Design review: a minibinder against a Tc1-like transposase domain

The starting design is a 68-residue minibinder with three helices, modelled against a bacterial Tc1-like transposase DDE domain-containing protein.

Target sequence: MATACVKNQDNLRVRLMLQDEARFGRMSDPRACWAPSPHRPVVNLALVREFRYEYAAVSPWDGDIDHMTREKMNTESMSCFLKQVSKAHPDEFTVMIVDGASSHKGKELEIPKNISLVFLPPYSPELNPAEQIWNILRRDYFANRVFDSLDAAIGQVGRGITLMAKNKEAVKNLTNWHWTSVETY

Starting design: QKLTEEEKKVIDNFMNVSKELIDEGIISPEDLVNSIEEQADKYPEEEKEFIKEKKKRAEELLEKYRKQ

Backbone model:
């Protein structure tokens, strides 16, 4: 059996993250996405009401983004997201700023040992720089779009975040508010 | 079980981030203590001393803000 090789410097690095969730469906902006008739089929109303949730955490110090698509916004999904983040940054201790409403669900929430959550007050989206990710995503990747399926819409969410994450300086600038620059020693 | 120096430094960095959030008015000192209490039972038992130290420092920080 291979013993996990624990490096002593792993406990010295801290990562700040800003976490949020957003809901996405097939219809982003019904009238901004017109097309010449008659090539637009009537959308089934039940299909318009199908959604997926994108979990994202932004690291303002280096512009990194962790993200995961989930079918539901619940304790299980948050636990899965936290596990993914923990595995992506195994040699760092993460301080994750989270929305208080979503973080209070279920006693079954599992938090990895290298992550600590700090809860924002309820109803405080204007305090979370991570909201800027959704603003850009909807503006630049969803505006004037009509999707043929939920899978197509979610595919576009994934492509949008991946492209944003390739430009780490832009992500840093988007989320580098004065308070996210807290120095660690 | 005792905290390592690395664990103490992690707690110091956690407290530095938390203090900045409080100073900017994003959370209250009470919000910090409540956050730690709400998380405590979501960690493995072997993390008990780590959580206890975070809570202790958060309560000390709360008392400092109350004296102002």
């Amino acid at each position: 059996m291979a013993t996990a090789c624990v490096k002593n410097q792993d406990n010295l690095r801290v990562r700040l993250m800003l976490q949020d969730e957003a809901r996405f469906g097939r219809m982003s902006d019904p009238r901004a996405c017109w097309a010449p008739s008659p090539h637009r089929p009537v959308v089934n109303l039940a299909l318009v009401r199908e959604f997926r949730y994108e979990y994202a955490a932004v690291s303002p110090w280096d512009g990194d983004i962790d993200h995961m698509t989930r079918e539901k916004m619940n304790t299980e999904s948050m636990s899965c997201f936290l596990k993914q983040v923990s595995k992506a940054h195994p040699d760092e201790f993460t301080v994750m700023i989270v929305d208080g409403a979503s973080s209070h669900k279920g006693k079954e929430l599992e938090i990895p040992k290298n992550i600590s959550l700090v809860f924002l007050p309820p109803y405080s989206p204007e305090l979370n720089p991570a909201e800027q990710i959704w603003n850009i995503l909807r503006r630049d990747y969803f505006a004037n779009r009509v999707f043929d399926s939920l899978d197509a819409a979610i595919g576009q969410v994934g492509r949008g975040i991946t492209l944003m994450a390739k430009n780490k300086e832009a992500v840093k600038n988007l989320t580098n508010w004065h308070w996210t620059s807290v120095e660690t020693y | 079980q005792k905290l390592t120096e690395e664990e103490k430094k992690v707690i110091d960095n956690f407290m530095n981030v938390s203090k900045e959030l409080i100073d900017e008015g994003i959370i209250s000192p009470e919000d910090l203590v409540n956050s730690i209490e709400e998380q405590a039972d979501k960690y493995p038992e072997e993390e008990k001393e780590f959580i206890k130290e975070k809570k202790k420092r958060a309560e000390e920080l709360l008392e400092k803000y109350r004296k102002q």

Helix 1 of the binder lies across a mostly hydrophobic surface formed by target L12, V14, F93, V95, W179 and V182. Helix 2 and the loop after it follow the target from L109 to F119, hydrogen bonding to the backbone of a strand. Helix 3 reaches target F93 and S116. All structures and outcomes here are computed, with each effect inferred by comparing predicted interfaces, and nothing is measured. Substitutions always refer to the binder.

1. The first variant combines E20→M and E47→K. In helix 1, E20 rests on target V182, while the loop residue E47 lies against target K113 and forms a salt bridge with it. Predicted affinity is reduced relative to the starting design. The variant has no reliable pose, so its contacts are unknown. Placing one lysine opposite another may turn attraction into repulsion, but the methionine could also contribute. Neither substitution is kept.

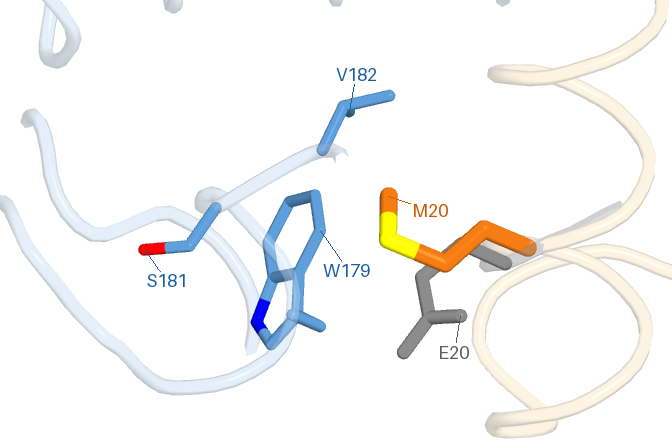
E20→M near target W179, S181 and V182, with the old side chain in gray, the new one in orange and target residues in blue. Dashes in these pictures mark polar contacts in a single prediction; only those that persist from model to model count as bonds in the text.

2. This variant pairs E20→W, at the contact with target V182, with S35→L in helix 2. S35 sits against target F119 and hydrogen bonds to its backbone. With these substitutions, the modelled interaction is undermined, and the binder finds no dependable placement. Leucine cannot replace the serine's side-chain hydrogen bond, and both new residues are bulkier, so either might be responsible. The starting design remains the best so far.

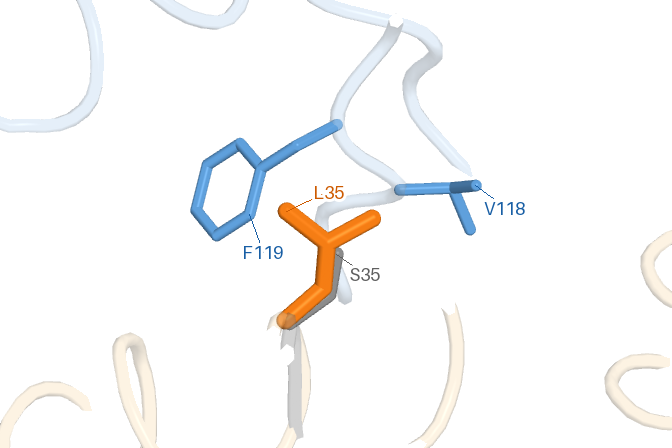
S35→L beside target V118 and F119, with the variant overlaid on the earlier design's pose.

3. E6→K reverses a charge early in helix 1, where the glutamate only grazes target L12. In silico, the variant's affinity improves over the starting design. K6 makes only glancing contact with target N11 and L12, while further along the helix binder N13 gains packing against target Y185. These small changes do not clearly explain the gain. E6→K is carried forward.

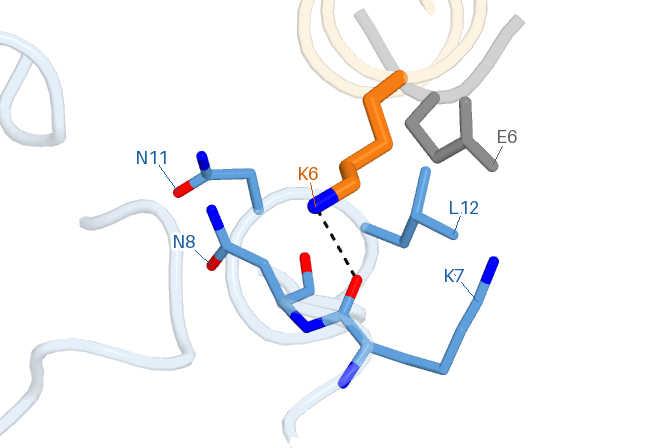
E6→K with target K7, N8, N11 and L12.

4. Y43→V and E47→K both alter the loop after helix 2. In the best design so far, Y43 packs against target I111, P112 and K113 and hydrogen bonds to the backbone of target I115, while E47 pairs with K113. Predicted affinity after these substitutions is greatly reduced, and no trustworthy pose emerges. Valine lacks the tyrosine's reach and hydroxyl, and lysine cannot keep the salt bridge. Both are plausible causes, and both substitutions are dropped.

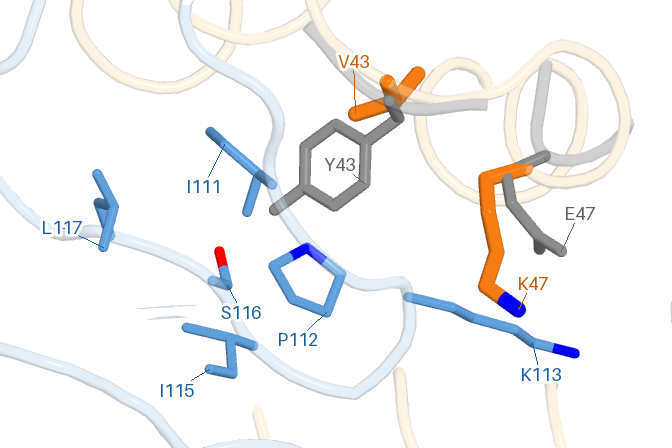
Y43→V and E47→K by target I111, P112, K113 and I115, overlaid on the earlier design's pose.

5. Y43→I changes only the tyrosine that spans target I111 to K113 and bonds to the I115 backbone. The computed interaction is severely undermined, leaving the binder's position uncertain. Since E47 is intact, replacing the tyrosine is enough to cause a large loss. A branched aliphatic side chain probably cannot supply its combination of a flat ring and a polar tip. Y43 stays.

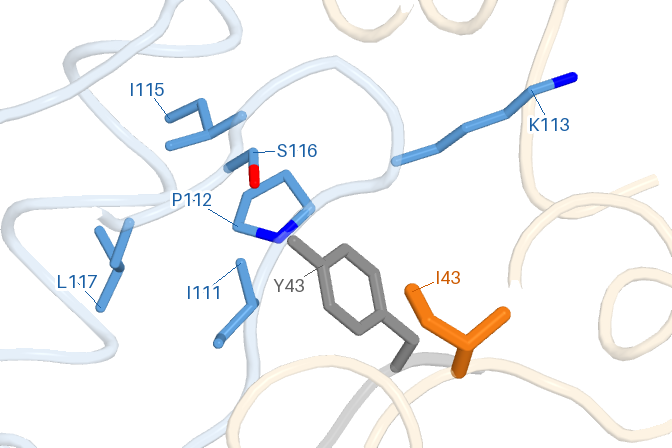
Y43→I near target I111, P112, K113 and I115, superposed on the earlier design's pose.

6. E7→I replaces a helix 1 glutamate that, in the best design so far, forms a salt bridge with target K113. In silico, affinity declines sharply, and the complex has no convincing arrangement. Isoleucine cannot pair with lysine, which suggests that this charge helps hold helix 1 in place, although lower helix propensity could also matter. E7 is retained.

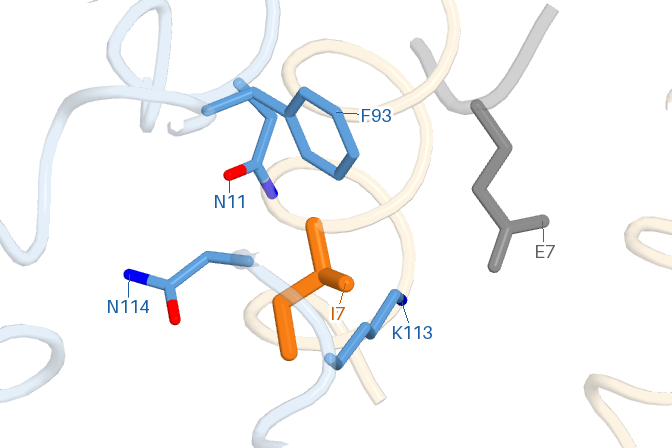
E7→I among target N11, F93, K113 and N114, overlaid on the earlier design's pose.

7. K6→V is combined with K42→E. K6 just brushes target N11 and L12. K42, in the loop after helix 2, packs on target K105, L109 and I111 and shares a backbone-to-backbone hydrogen bond with I111. Expected affinity is greatly reduced, with no reliable pose to inspect. A glutamate might seem suited to the nearby target lysines, but it offers less hydrocarbon to L109 and I111. The variant also removes the earlier gain's lysine at position 6, so the cause is unresolved and neither substitution is kept.

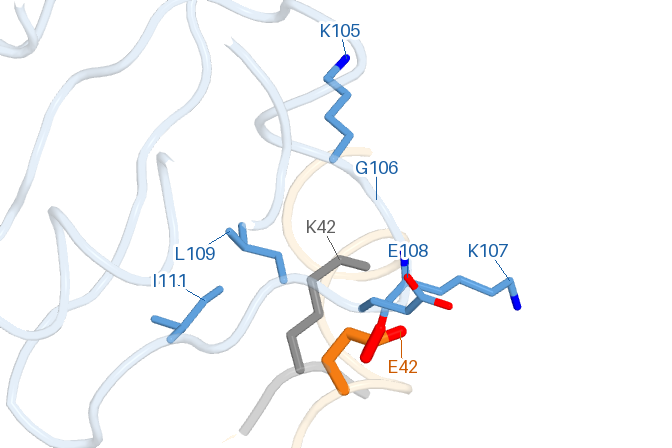
K42→E beside target K105, K107, L109 and I111.

8. K9→F and Q39→W introduce two aromatic residues. K9 in helix 1 leans on target L12, and Q39 in helix 2 packs against target I111, L117 and F119 while hydrogen bonding to the L117 backbone. The predicted interaction is strongly undermined, and the binder cannot be placed with confidence. Tryptophan may be too large to reproduce the glutamine's fit against the strand, though the phenylalanine's share is unknown. Both are discarded.

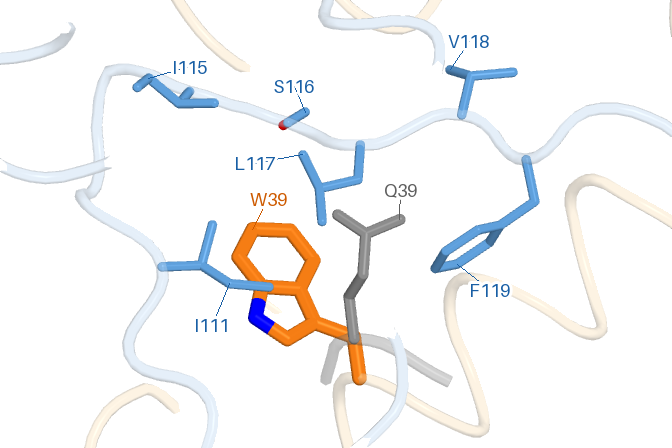
Q39→W with target I111, L117 and F119.

9. V17→A and I26→L alter two hydrophobic contacts. V17 in helix 1 meets target V95, and I26 in the following loop meets target W179. In silico, affinity falls far below that of the best design so far, and the pose is uncertain. Alanine could leave a gap, while leucine moves a branch point and may fit the tryptophan less well. The two effects cannot be separated, and neither change is carried forward.

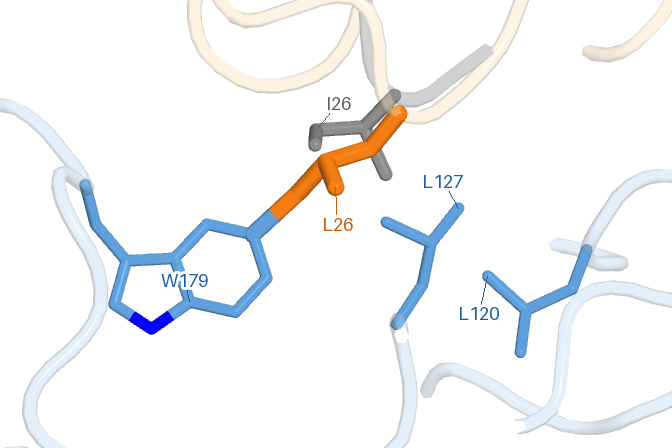
I26→L near target L120, L127 and W179.

10. Y43→L puts a different aliphatic shape in place of the tyrosine that covers target I111, P112 and K113 and bonds to the I115 backbone. Predicted affinity is greatly reduced, again without a credible pose. Leucine, isoleucine and valine all lack the ring and the hydroxyl, so hydrophobicity alone seems insufficient here. These variants do not tell which of the two features matters more. The tyrosine is kept.

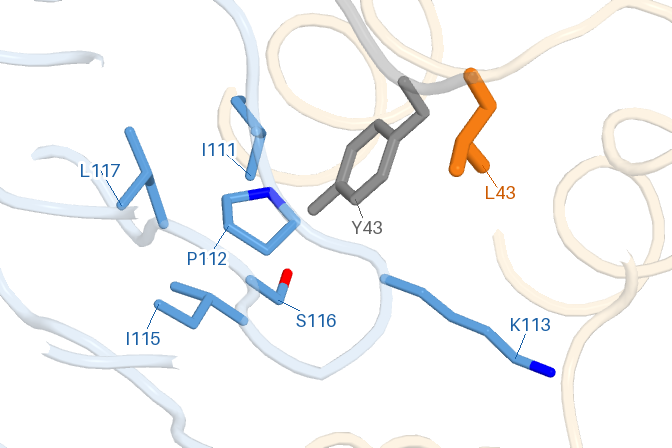
Y43→L against target I111, P112, K113 and I115, superposed on the earlier design's pose.

11. K42→L and E47→D modify the same loop. K42 contacts target K105, L109 and I111, including the backbone bond to I111, and E47 packs and pairs with target K113. The modelled interaction is undermined. L42 packs on target K107, L109 and I111 but loses the backbone bond, and D47 keeps the salt bridge without the packing. Binder Y43 loses its packing on target I111 and P112, as does binder N13 on target Y185. Binder F14 gains contact with target V118, and binder S35 gains a bond to the target L117 backbone. The loop appears to shift at a cost that these gains do not cover, and the pair is dropped.

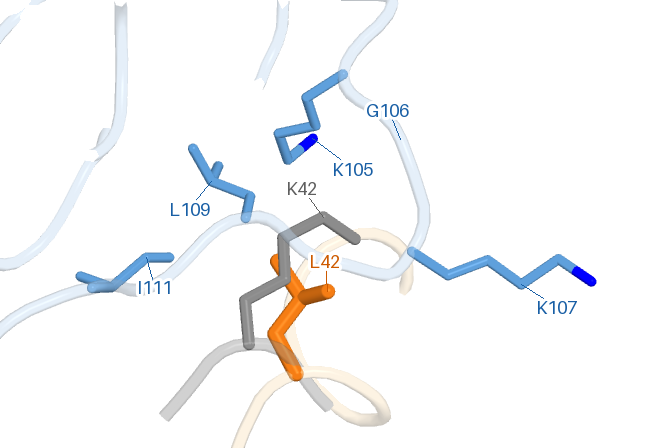
K42→L with target K105, K107, L109 and I111.

12. D31→E lengthens an acidic side chain in helix 2 that makes only marginal contact with target P121. In silico, affinity declines steeply, and no dependable pose remains. The contacts do not explain so large an effect. Aspartate might help organize the start of the binder's own helix, but that is conjecture. D31 stays.

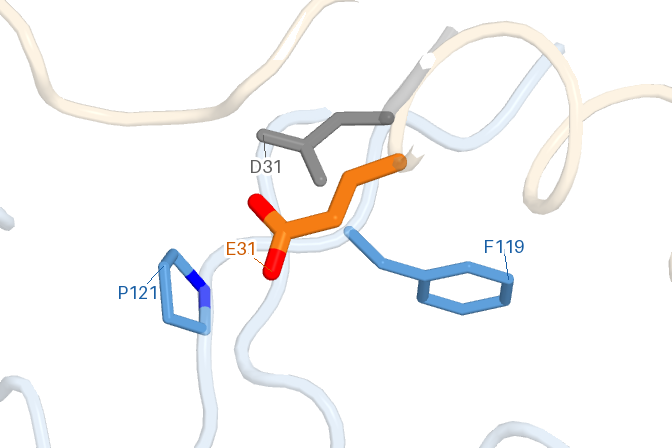
D31→E near target F119 and P121.

13. K54→R changes the helix 3 lysine that hydrogen bonds to target S116. Predicted affinity is improved. R54 keeps that bond and also packs against target F93. Elsewhere, binder F14 gains contact with target V95, while binder V17 loses its contact with V95 and binder Q39 with target F119. The broad, flat guanidinium group probably suits a site where a hydroxyl lies beside an aromatic ring. K54→R joins E6→K in the best design so far.

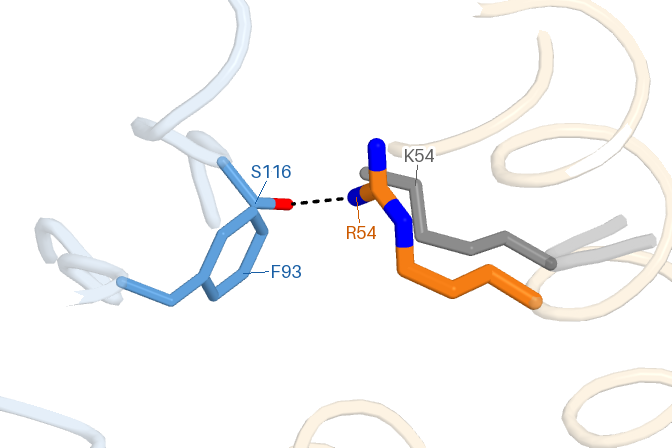
K54→R beside target F93 and S116.

14. N13→R replaces a helix 1 residue that now packs on target V14 and hydrogen bonds to the backbone of target Y185. The computed interaction is essentially undisturbed. R13 still meets V14, but bonds to the backbone of target L12 instead and packs against that residue. One backbone partner seems to substitute for the other with little net effect, and N13 is retained.

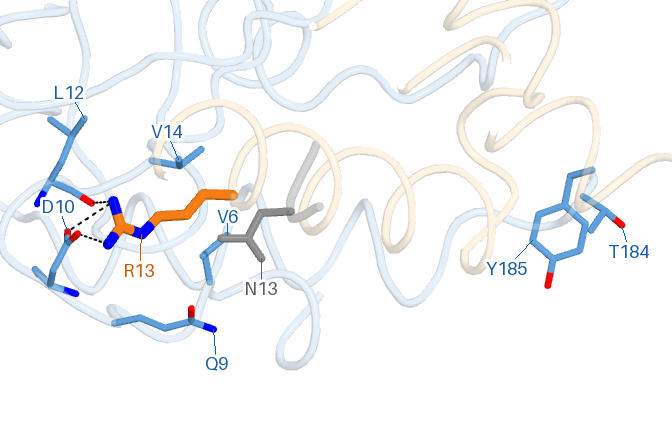
N13→R among target L12, V14, T184 and Y185.

15. E24→S is paired with I36→Q. E24, at the end of helix 1, hydrogen bonds to target H178 and packs on H178 and W179, whereas I36 in helix 2 has no consistent target contact. In silico, affinity improves over the best design so far. S24 gives up H178 but still touches W179. Q36 adds a hydrogen bond to target S116, and binder R54 now packs on that serine too. A better-satisfied polar site around S116 is a plausible reason, but neither substitution is tested alone. Both are carried forward.

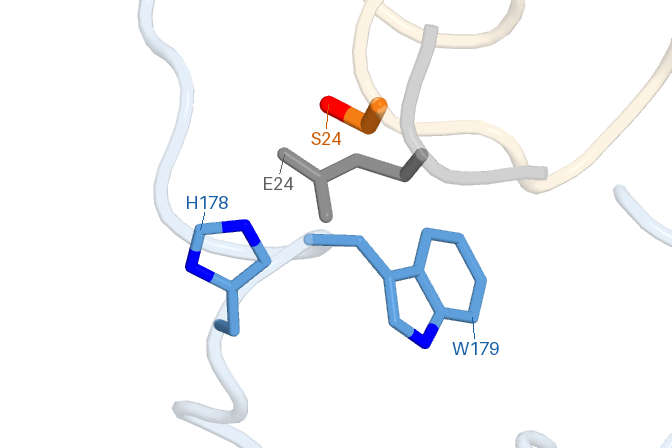
E24→S next to target H178 and W179.

16. K9→D reverses the charge of the helix 1 residue that rests on target L12. Predicted affinity is about unchanged. D9 also packs against L12, which suggests that this contact depends little on charge or on lysine's length. With no clear gain, K9 stays.

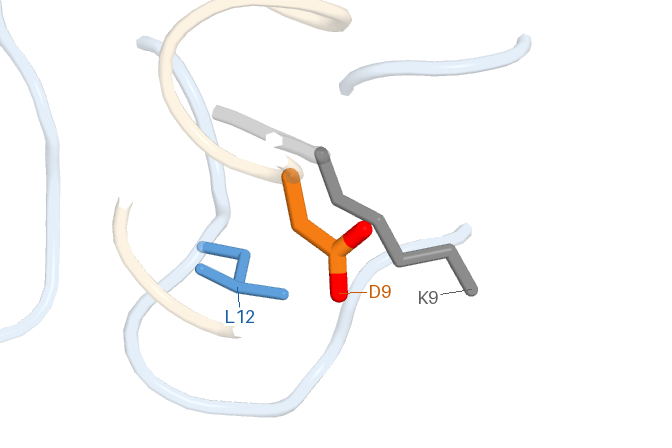
K9→D beside target L12.

The best design overall is variant 15, which carries E6→K, E24→S, I36→Q and K54→R. Its predicted binding is far better than that of the starting design, and its interface is modelled with confidence.

Final design: QKLTEKEKKVIDNFMNVSKELIDSGIISPEDLVNSQEEQADKYPEEEKEFIKERKKRAEELLEKYRKQ

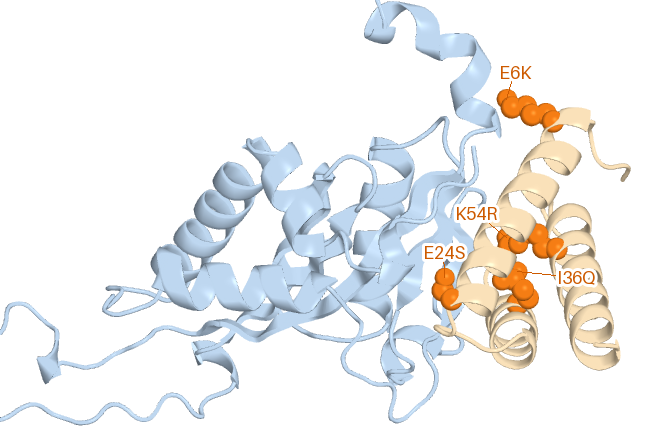
The final complex, with the target in pale blue, the binder in pale orange and side chains that differ from the start as orange spheres.

Against this target, the predictions favor hydrophobic coverage combined with precise hydrogen bonds along the strand from I115 to F119. In the final model, binder V10, F14, V17 and F50 cover target L12, V14, F93 and V95, while binder L21 and I26 meet target W179 and binder I27 meets target V118. Binder S35, Q39 and Y43 bond to the backbone of target F119, L117 and I115, respectively. The evidence is clearest for tyrosine at position 43; the support for keeping S35, Q39, V17, I26 and K42 comes from paired substitutions.

Around target F93 and S116, the predictions favor arginine at binder position 54, and glutamine at 36 when accompanied by serine at 24. They also favor lysine over glutamate at 6 and aspartate over glutamate at 31, for reasons the contacts leave unclear. Near target K113, glutamate is preferred at binder position 7 and, less certainly, at 47, which ends up packing on that lysine without a salt bridge. Binder positions 9 and 13 tolerate aspartate and arginine, respectively. The changes to avoid, on these predictions, are aliphatic replacements for Y43, loss of the acid at 7 and, more tentatively, bulky hydrophobic residues in place of the polar side chains that bond to the target's backbone.